Substitutions in an antibody Fv against a Kazal-like domain

The target is a Kazal-like domain-containing protein from Alphaproteobacteria: MLKGLAGAAVLLLAACSSNGAGDADRVGIPTGETGGMCAGVAGVRCNNDFDYCAMPDGECRGIADAAGTCAKKPEACTRDYRPVCGCDGRTYSNACTAKAAGTSVAAEGPCGS

The starting Fv, its chains numbered sequentially and prefixed H: (heavy) and L: (light) to set them apart from the unprefixed target, is: VH: QVQLQESGPGLVKPSETLSLTCTVSGFSVSKSSWHWVRQAPGKGLEWLGVIEPSGRTDYNTPFTSRLTISVDTSKNQFSLKLSSVTAADTAVYYCARTRHNAFSHWGQGTLVTVSS VL: EIVLTQSPDFQSVTPKEKVTITCRASQSVYTSLHWYQQKPDQSPKLLIKHADTLESGIPSRFSGSGSGTDFTLTINSLEAEDAATYYCQQNFSKLDTFGQGTKLEIK

All structures and binding outcomes here are computational estimates, and none has been measured.

Q: The starting Fv is the first template, the best design so far against which a variant is judged. H:H100I: keep or toss, binding-wise?

A: Toss; predicted binding worsens greatly. In CDR-H3, H:H100 rests against the target's F50 and K73, and its backbone hydrogen-bonds to those of P74 and E75. The isoleucine variant cannot be placed reliably on the target, so its contacts are unknown. A branched aliphatic side chain may be a poor substitute for the flat, polar ring.

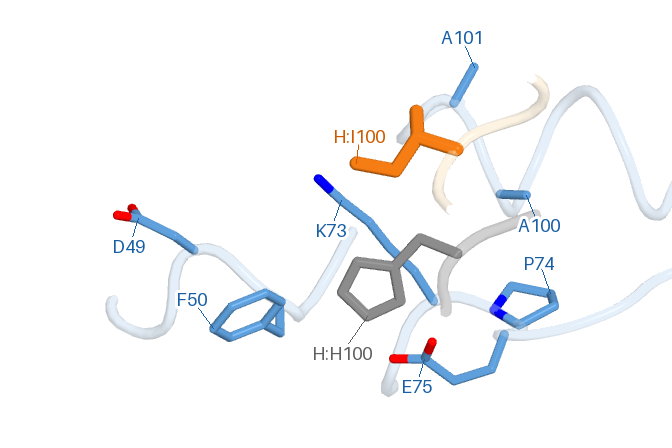
H:H100I is shown with the old side chain gray, the new one orange and target residues, including F50, K73 and E75, blue. Here and below, any dashes link polar atoms that lie close in one sampled model; the text follows the consensus of the predictions, so the two can differ.

Q: True or false: compared with the template, combining H:H100N, L:Y30H and L:D52S changes binding very little.

A: False; modelled binding deteriorates sharply. Besides the histidine, this variant replaces the CDR-L1 tyrosine that touches Y81 and T91 and the CDR-L2 aspartate that forms a salt bridge with R90. No trustworthy bound arrangement emerges, and the substitutions cannot be judged separately.

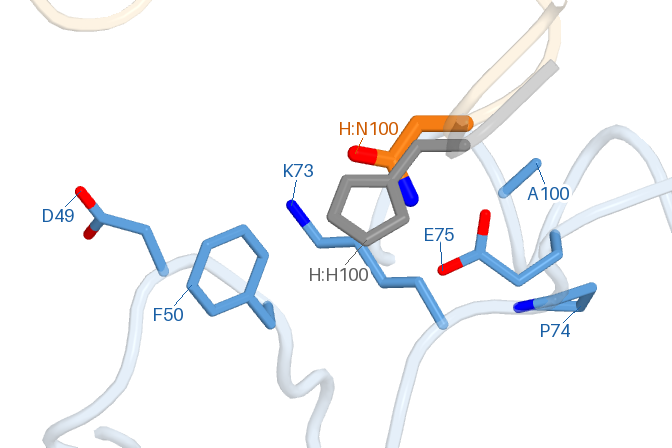
H:H100N is drawn near the target's F50, K73, P74 and E75.

Q: Does the L:D52E variant hold on to the target more tightly?

A: Seemingly yes, by prediction, and it becomes the template. Glutamate keeps the salt bridge to R90 and also lies against that arginine, while L:T31 gains contact with Y92. The extra methylene may let the acid meet its partner more comfortably in this design.

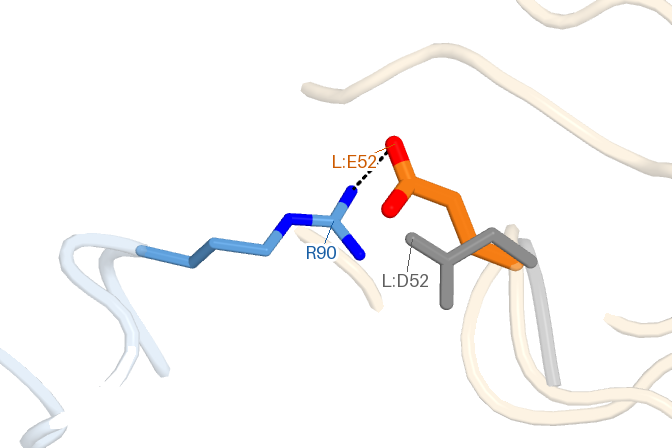
L:D52E appears beside the target's R90.

Q: What's the verdict on L:E52K?

A: Unfavourable, with much weaker predicted binding. Lysine still touches R90, but the salt bridge gives way to neighbouring positive charges, and L:T31 loses Y92. Repulsion replacing attraction is the likely cause. The template retains glutamate.

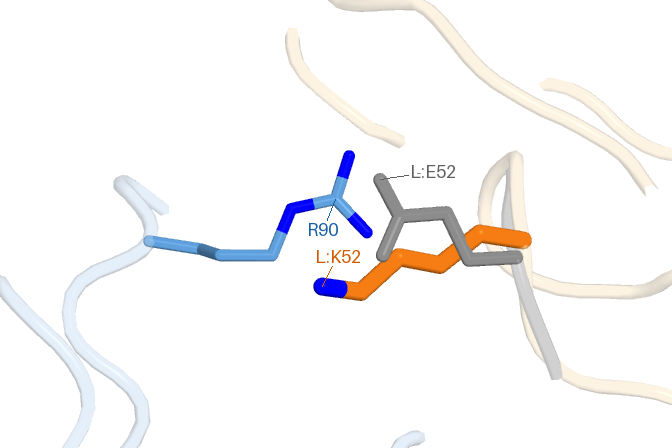
L:E52K is shown with the target's R90.

Q: State whether H:F103I is favourable or unfavourable for binding.

A: Favourable in the model, and it is carried forward. Neither side chain at this CDR-H3 position contacts the target steadily. Elsewhere, hydrogen bonds from H:S32 to E75 and from the H:H100 backbone to P74 disappear, as does a close approach between the like charges of L:K49 and K73. These mixed changes do not clearly explain the gain.

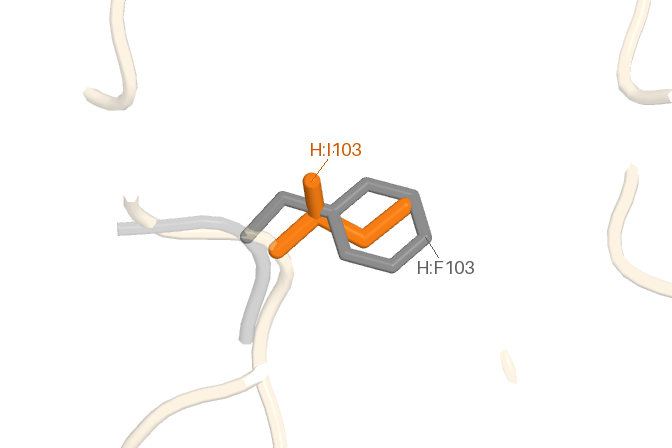
H:F103I has no target residue close enough to be drawn.

Q: H:R99Q with L:T31L and L:S32A: keep or toss, binding-wise?

A: Toss; binding is expected to worsen. In CDR-H3, H:R99 leans on E75, whereas glutamine only grazes it. In CDR-L1, leucine keeps the R90 contact and adds Y92, while L:32 has no lasting contact either way. Removing a positive charge near E75 may outweigh the added packing, though that substitution is not tested alone.

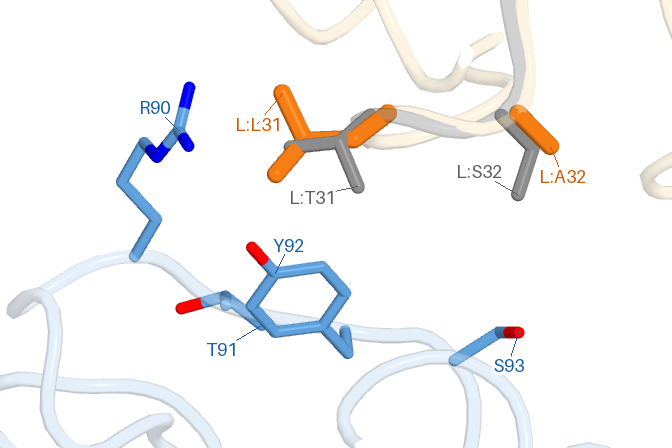
L:T31L and L:S32A appear with the target's R90, T91, Y92 and S93.

Q: True or false: compared with the template, the combination of L:T31E, L:E52D and L:L95E changes binding very little.

A: True, as computed, so the template stands. L:E31 adds a salt bridge to R90 and contact with Y92, while L:D52 keeps its bridge but gives up packing against R90. In CDR-L3, L:95 only brushes R79 before and after. Gains and losses may cancel, or another acid may offer little to an arginine already paired.

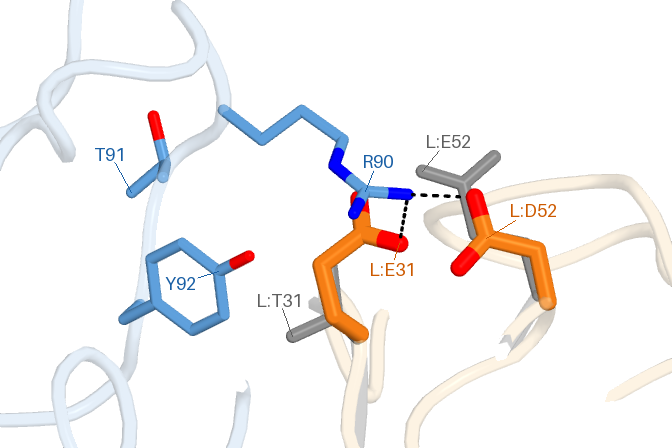
L:T31E and L:E52D are drawn with the target's R90, T91 and Y92.

Q: Does the variant with H:N101L, L:H50I and L:E52N hold on to the target more tightly?

A: Seemingly not; its predicted grip loosens greatly. In CDR-H3, H:N101 hydrogen-bonds to the backbones of E75 and C77, but leucine lies against T97, A100 and A101 on the target's helix instead. In CDR-L2, L:I50 loses the histidine's hydrogen bond to the A100 backbone, and L:N52 offers R90 a hydrogen bond in place of a salt bridge. The H:H100 backbone also releases E75. New contacts, including a salt bridge from H:E52 to R79, apparently cannot replace these polar links.

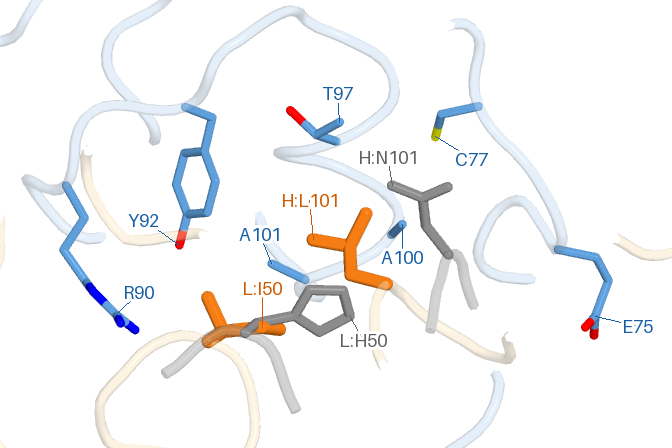
H:N101L and L:H50I are shown among target residues including E75, C77, R90, T97 and A100.

Q: What's the verdict on H:T98E, H:H100R and H:I103F together?

A: Unfavourable, with far weaker modelled binding. H:98 trades contact with A76 for a salt bridge to R79, H:R100 still touches F50 and K73, and the restored H:F103 has no steady contact. Both H:R99 and H:R100 gain salt bridges to E75. However, H:R100 brings positive charge close to K73, and H:N101 loses its hydrogen bonds to E75 and C77, turning to T97. Extra salt bridges may count for less than the way CDR-H3 is seated.

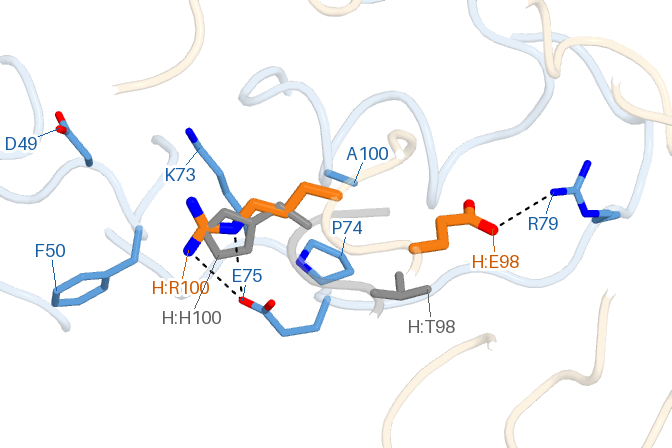
H:H100R and H:T98E appear with target residues including F50, K73, E75 and R79.

Q: State whether L:E52D alone is favourable or unfavourable for binding.

A: Neither; it looks neutral in the prediction, and the template keeps glutamate. Aspartate loses the packing against R90 but preserves the salt bridge. Glutamate's earlier advantage does not reappear now that H:F103I is present, suggesting that charge matters more consistently here than length.

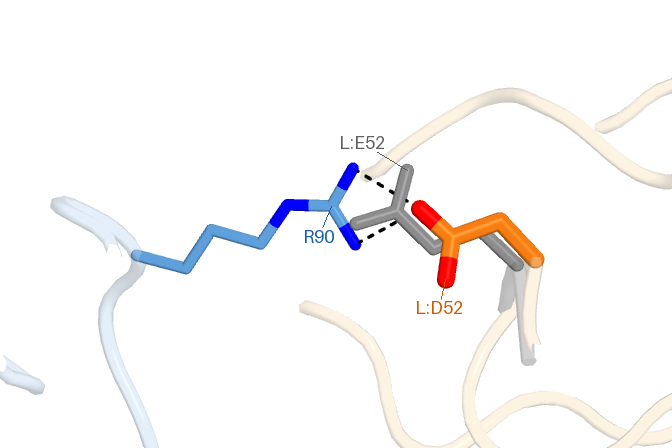
L:E52D is drawn next to the target's R90.

Q: H:R56K: keep or toss, binding-wise?

A: Either. Predicted binding is essentially unaffected, and the template stays as it is. This CDR-H2 position remains positive and without a stable target contact, which fits the result. L:K94 stops lying against R79, at no evident cost.

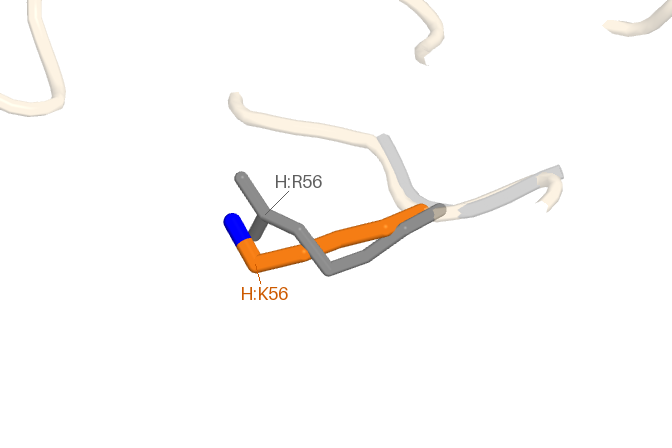
H:R56K is shown with no target residue near enough to draw.

Q: True or false: compared with the template, combining H:R56K, H:A102L and L:E52D changes binding very little.

A: False; computed binding improves, and all three enter the template. Neither H:56 nor H:102 touches the target steadily, before or after, and L:D52 retains the R90 salt bridge. Elsewhere, H:V50 and the L:K94 backbone engage R79 and L:F92 reaches Y92, while L:Y30 leaves Y81 and L:H50 loses its hydrogen bond to A100. Because the other substitutions are each neutral alone, the larger H:L102 may be adjusting the fit from within CDR-H3, but a combined effect is also possible.

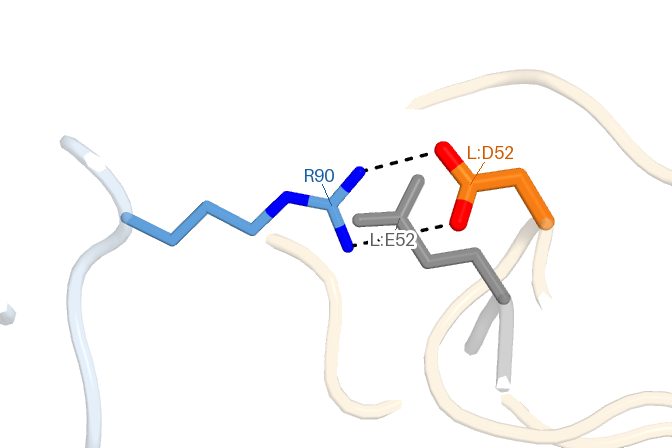
The L:E52D substitution of this variant appears with the target's R90.

Q: Does the variant with H:T98R, H:N101M and L:T31Y hold on to the target more tightly?

A: Seemingly not; its grip loosens in the model. H:R98 leaves A76 and sits against the similarly charged R79, which loses H:V50. Methionine touches C77, R79, T97 and A100 but lacks the asparagine's hydrogen bonds, while L:Y31 contacts R90 as threonine does. Repulsion and lost hydrogen bonding are both plausible causes.

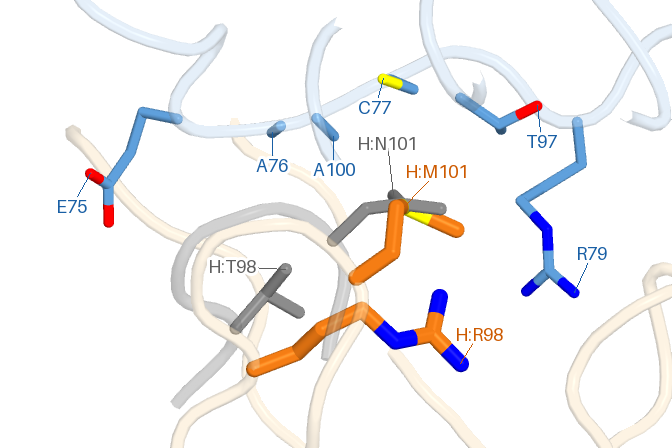
H:N101M and H:T98R are shown near target residues including A76, C77, R79 and T97.

Q: What's the verdict on L:Y30E, L:T31E and L:D52S together?

A: Unfavourable, with weaker binding expected. L:30 exchanges T91 for contact and a hydrogen bond with Y81. L:E31 forms a salt bridge to R90 and L:T53 gains a hydrogen bond to it, but L:S52 scarcely reaches it. The contacts of H:V50 with R79 and L:F92 with Y92 also vanish. An acid at L:31 may be unable to stand in for one at L:52.

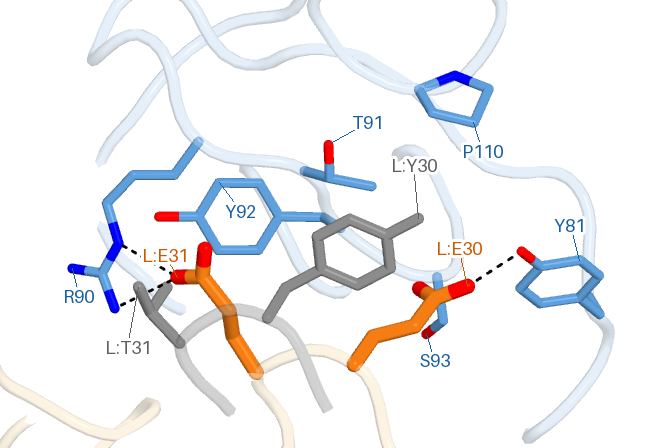
L:Y30E and L:T31E are drawn with target residues including Y81, R90 and T91.

Q: State whether L:Y30E alone is favourable or unfavourable for binding.

A: Neither; the prediction looks neutral, and the template keeps tyrosine. Glutamate rests against T91 as tyrosine does, so the ring seems dispensable here. This points to the other substitutions, or the combination, as the source of the previous variant's decline.

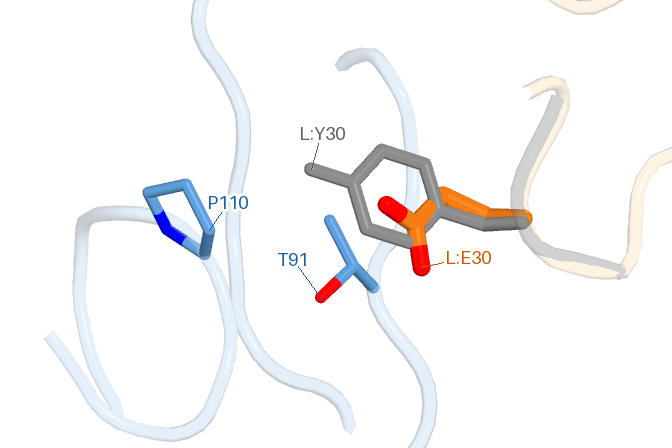
L:Y30E appears with the target's T91 and P110.

Q: H:T98H with L:D52Y and L:D96Y: keep or toss, binding-wise?

A: Toss; predicted binding worsens greatly. L:Y52 has no lasting target contact, and L:Y96 in CDR-L3 touches R79 and hydrogen-bonds to its backbone, so the aspartates' salt bridges to R90 and R79 are gone. H:98 shifts from A76 to R79, and H:N101 loses E75 and C77. Although H:E52 now pairs with R79, neutral rings probably serve these arginines less well than acids, and the CDR-H3 changes may add to the cost.

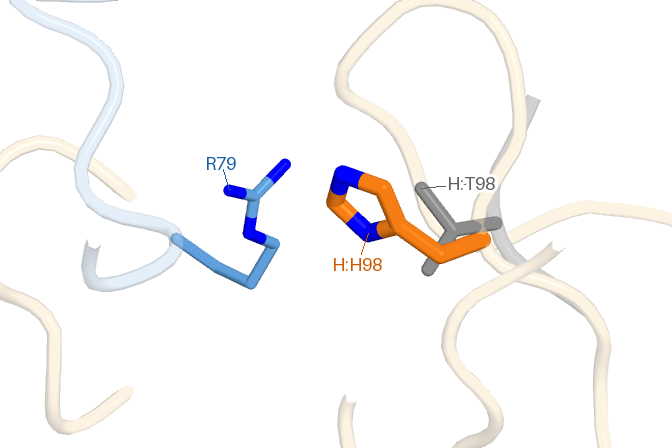
H:T98H is shown beside the target's R79, with the old binder laid onto the new pose.

Q: True or false: compared with the template, combining H:S33M, H:N101I and L:H50A changes binding very little.

A: False; modelled binding deteriorates. In CDR-H1, methionine reaches A76 and R79 where serine only skims A76. H:I101 touches C77, T97 and A100 without the asparagine's hydrogen bonds, and L:A50 keeps its backbone bond to R90 but loses A101. H:T98 leaves A76, and H:H100 loses F50 and its backbone bond to E75. Added nonpolar contact again seems a poor exchange for CDR-H3's hydrogen bonds.

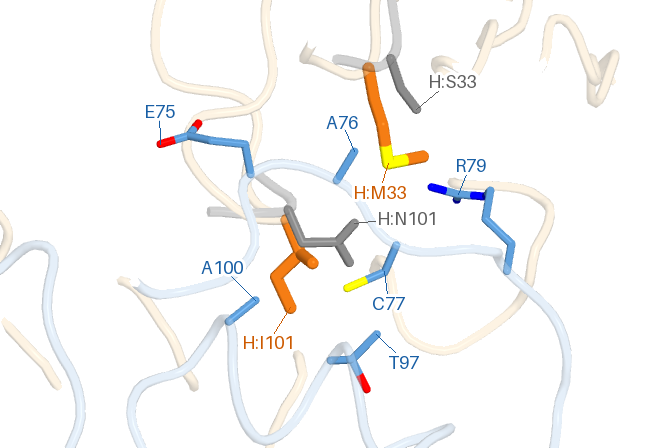
H:N101I and H:S33M appear among target residues including A76, C77, R79 and T97.

The best design overall is the variant that combines H:R56K, H:A102L and L:E52D with the earlier H:F103I. With L:52 back to its starting aspartate, it differs from the start only in the heavy chain, and it is predicted to bind far better: VH: QVQLQESGPGLVKPSETLSLTCTVSGFSVSKSSWHWVRQAPGKGLEWLGVIEPSGKTDYNTPFTSRLTISVDTSKNQFSLKLSSVTAADTAVYYCARTRHNLISHWGQGTLVTVSS VL: EIVLTQSPDFQSVTPKEKVTITCRASQSVYTSLHWYQQKPDQSPKLLIKHADTLESGIPSRFSGSGSGTDFTLTINSLEAEDAATYYCQQNFSKLDTFGQGTKLEIK

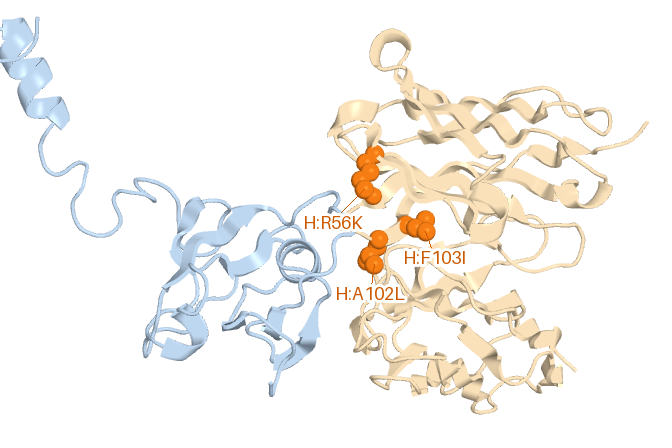
The whole final complex is shown with the target pale blue, the binder pale orange and the side chains that differ from the start as orange spheres.

Against this target, the predictions favour a CDR-H3 that hydrogen-bonds to the loop backbone at E75 and C77. That means histidine at H:100, against F50 and K73, and probably asparagine at H:101 and a small threonine at H:98 beside A76, though those two are varied only in combinations. H:F27 and the positive H:R97, neither of which is varied, meet E75.

In the light chain, the predictions favour acids facing the target's arginines: aspartate or glutamate at L:52 for R90 and, less certainly, aspartate at L:96 for R79. The aromatic L:F92 lies against Y81, Y92 and S93, L:H50 links R90 and A101, and L:30 accepts tyrosine or glutamate. Away from direct contact, isoleucine is preferred at H:103, and perhaps leucine at H:102.

The predictions disfavour a positive charge at L:52 and, on the evidence of combined substitutions, new positive charges beside K73 or R79. They also disfavour giving up CDR-H3's hydrogen bonds to the target backbone for extra hydrophobic contact or new salt bridges.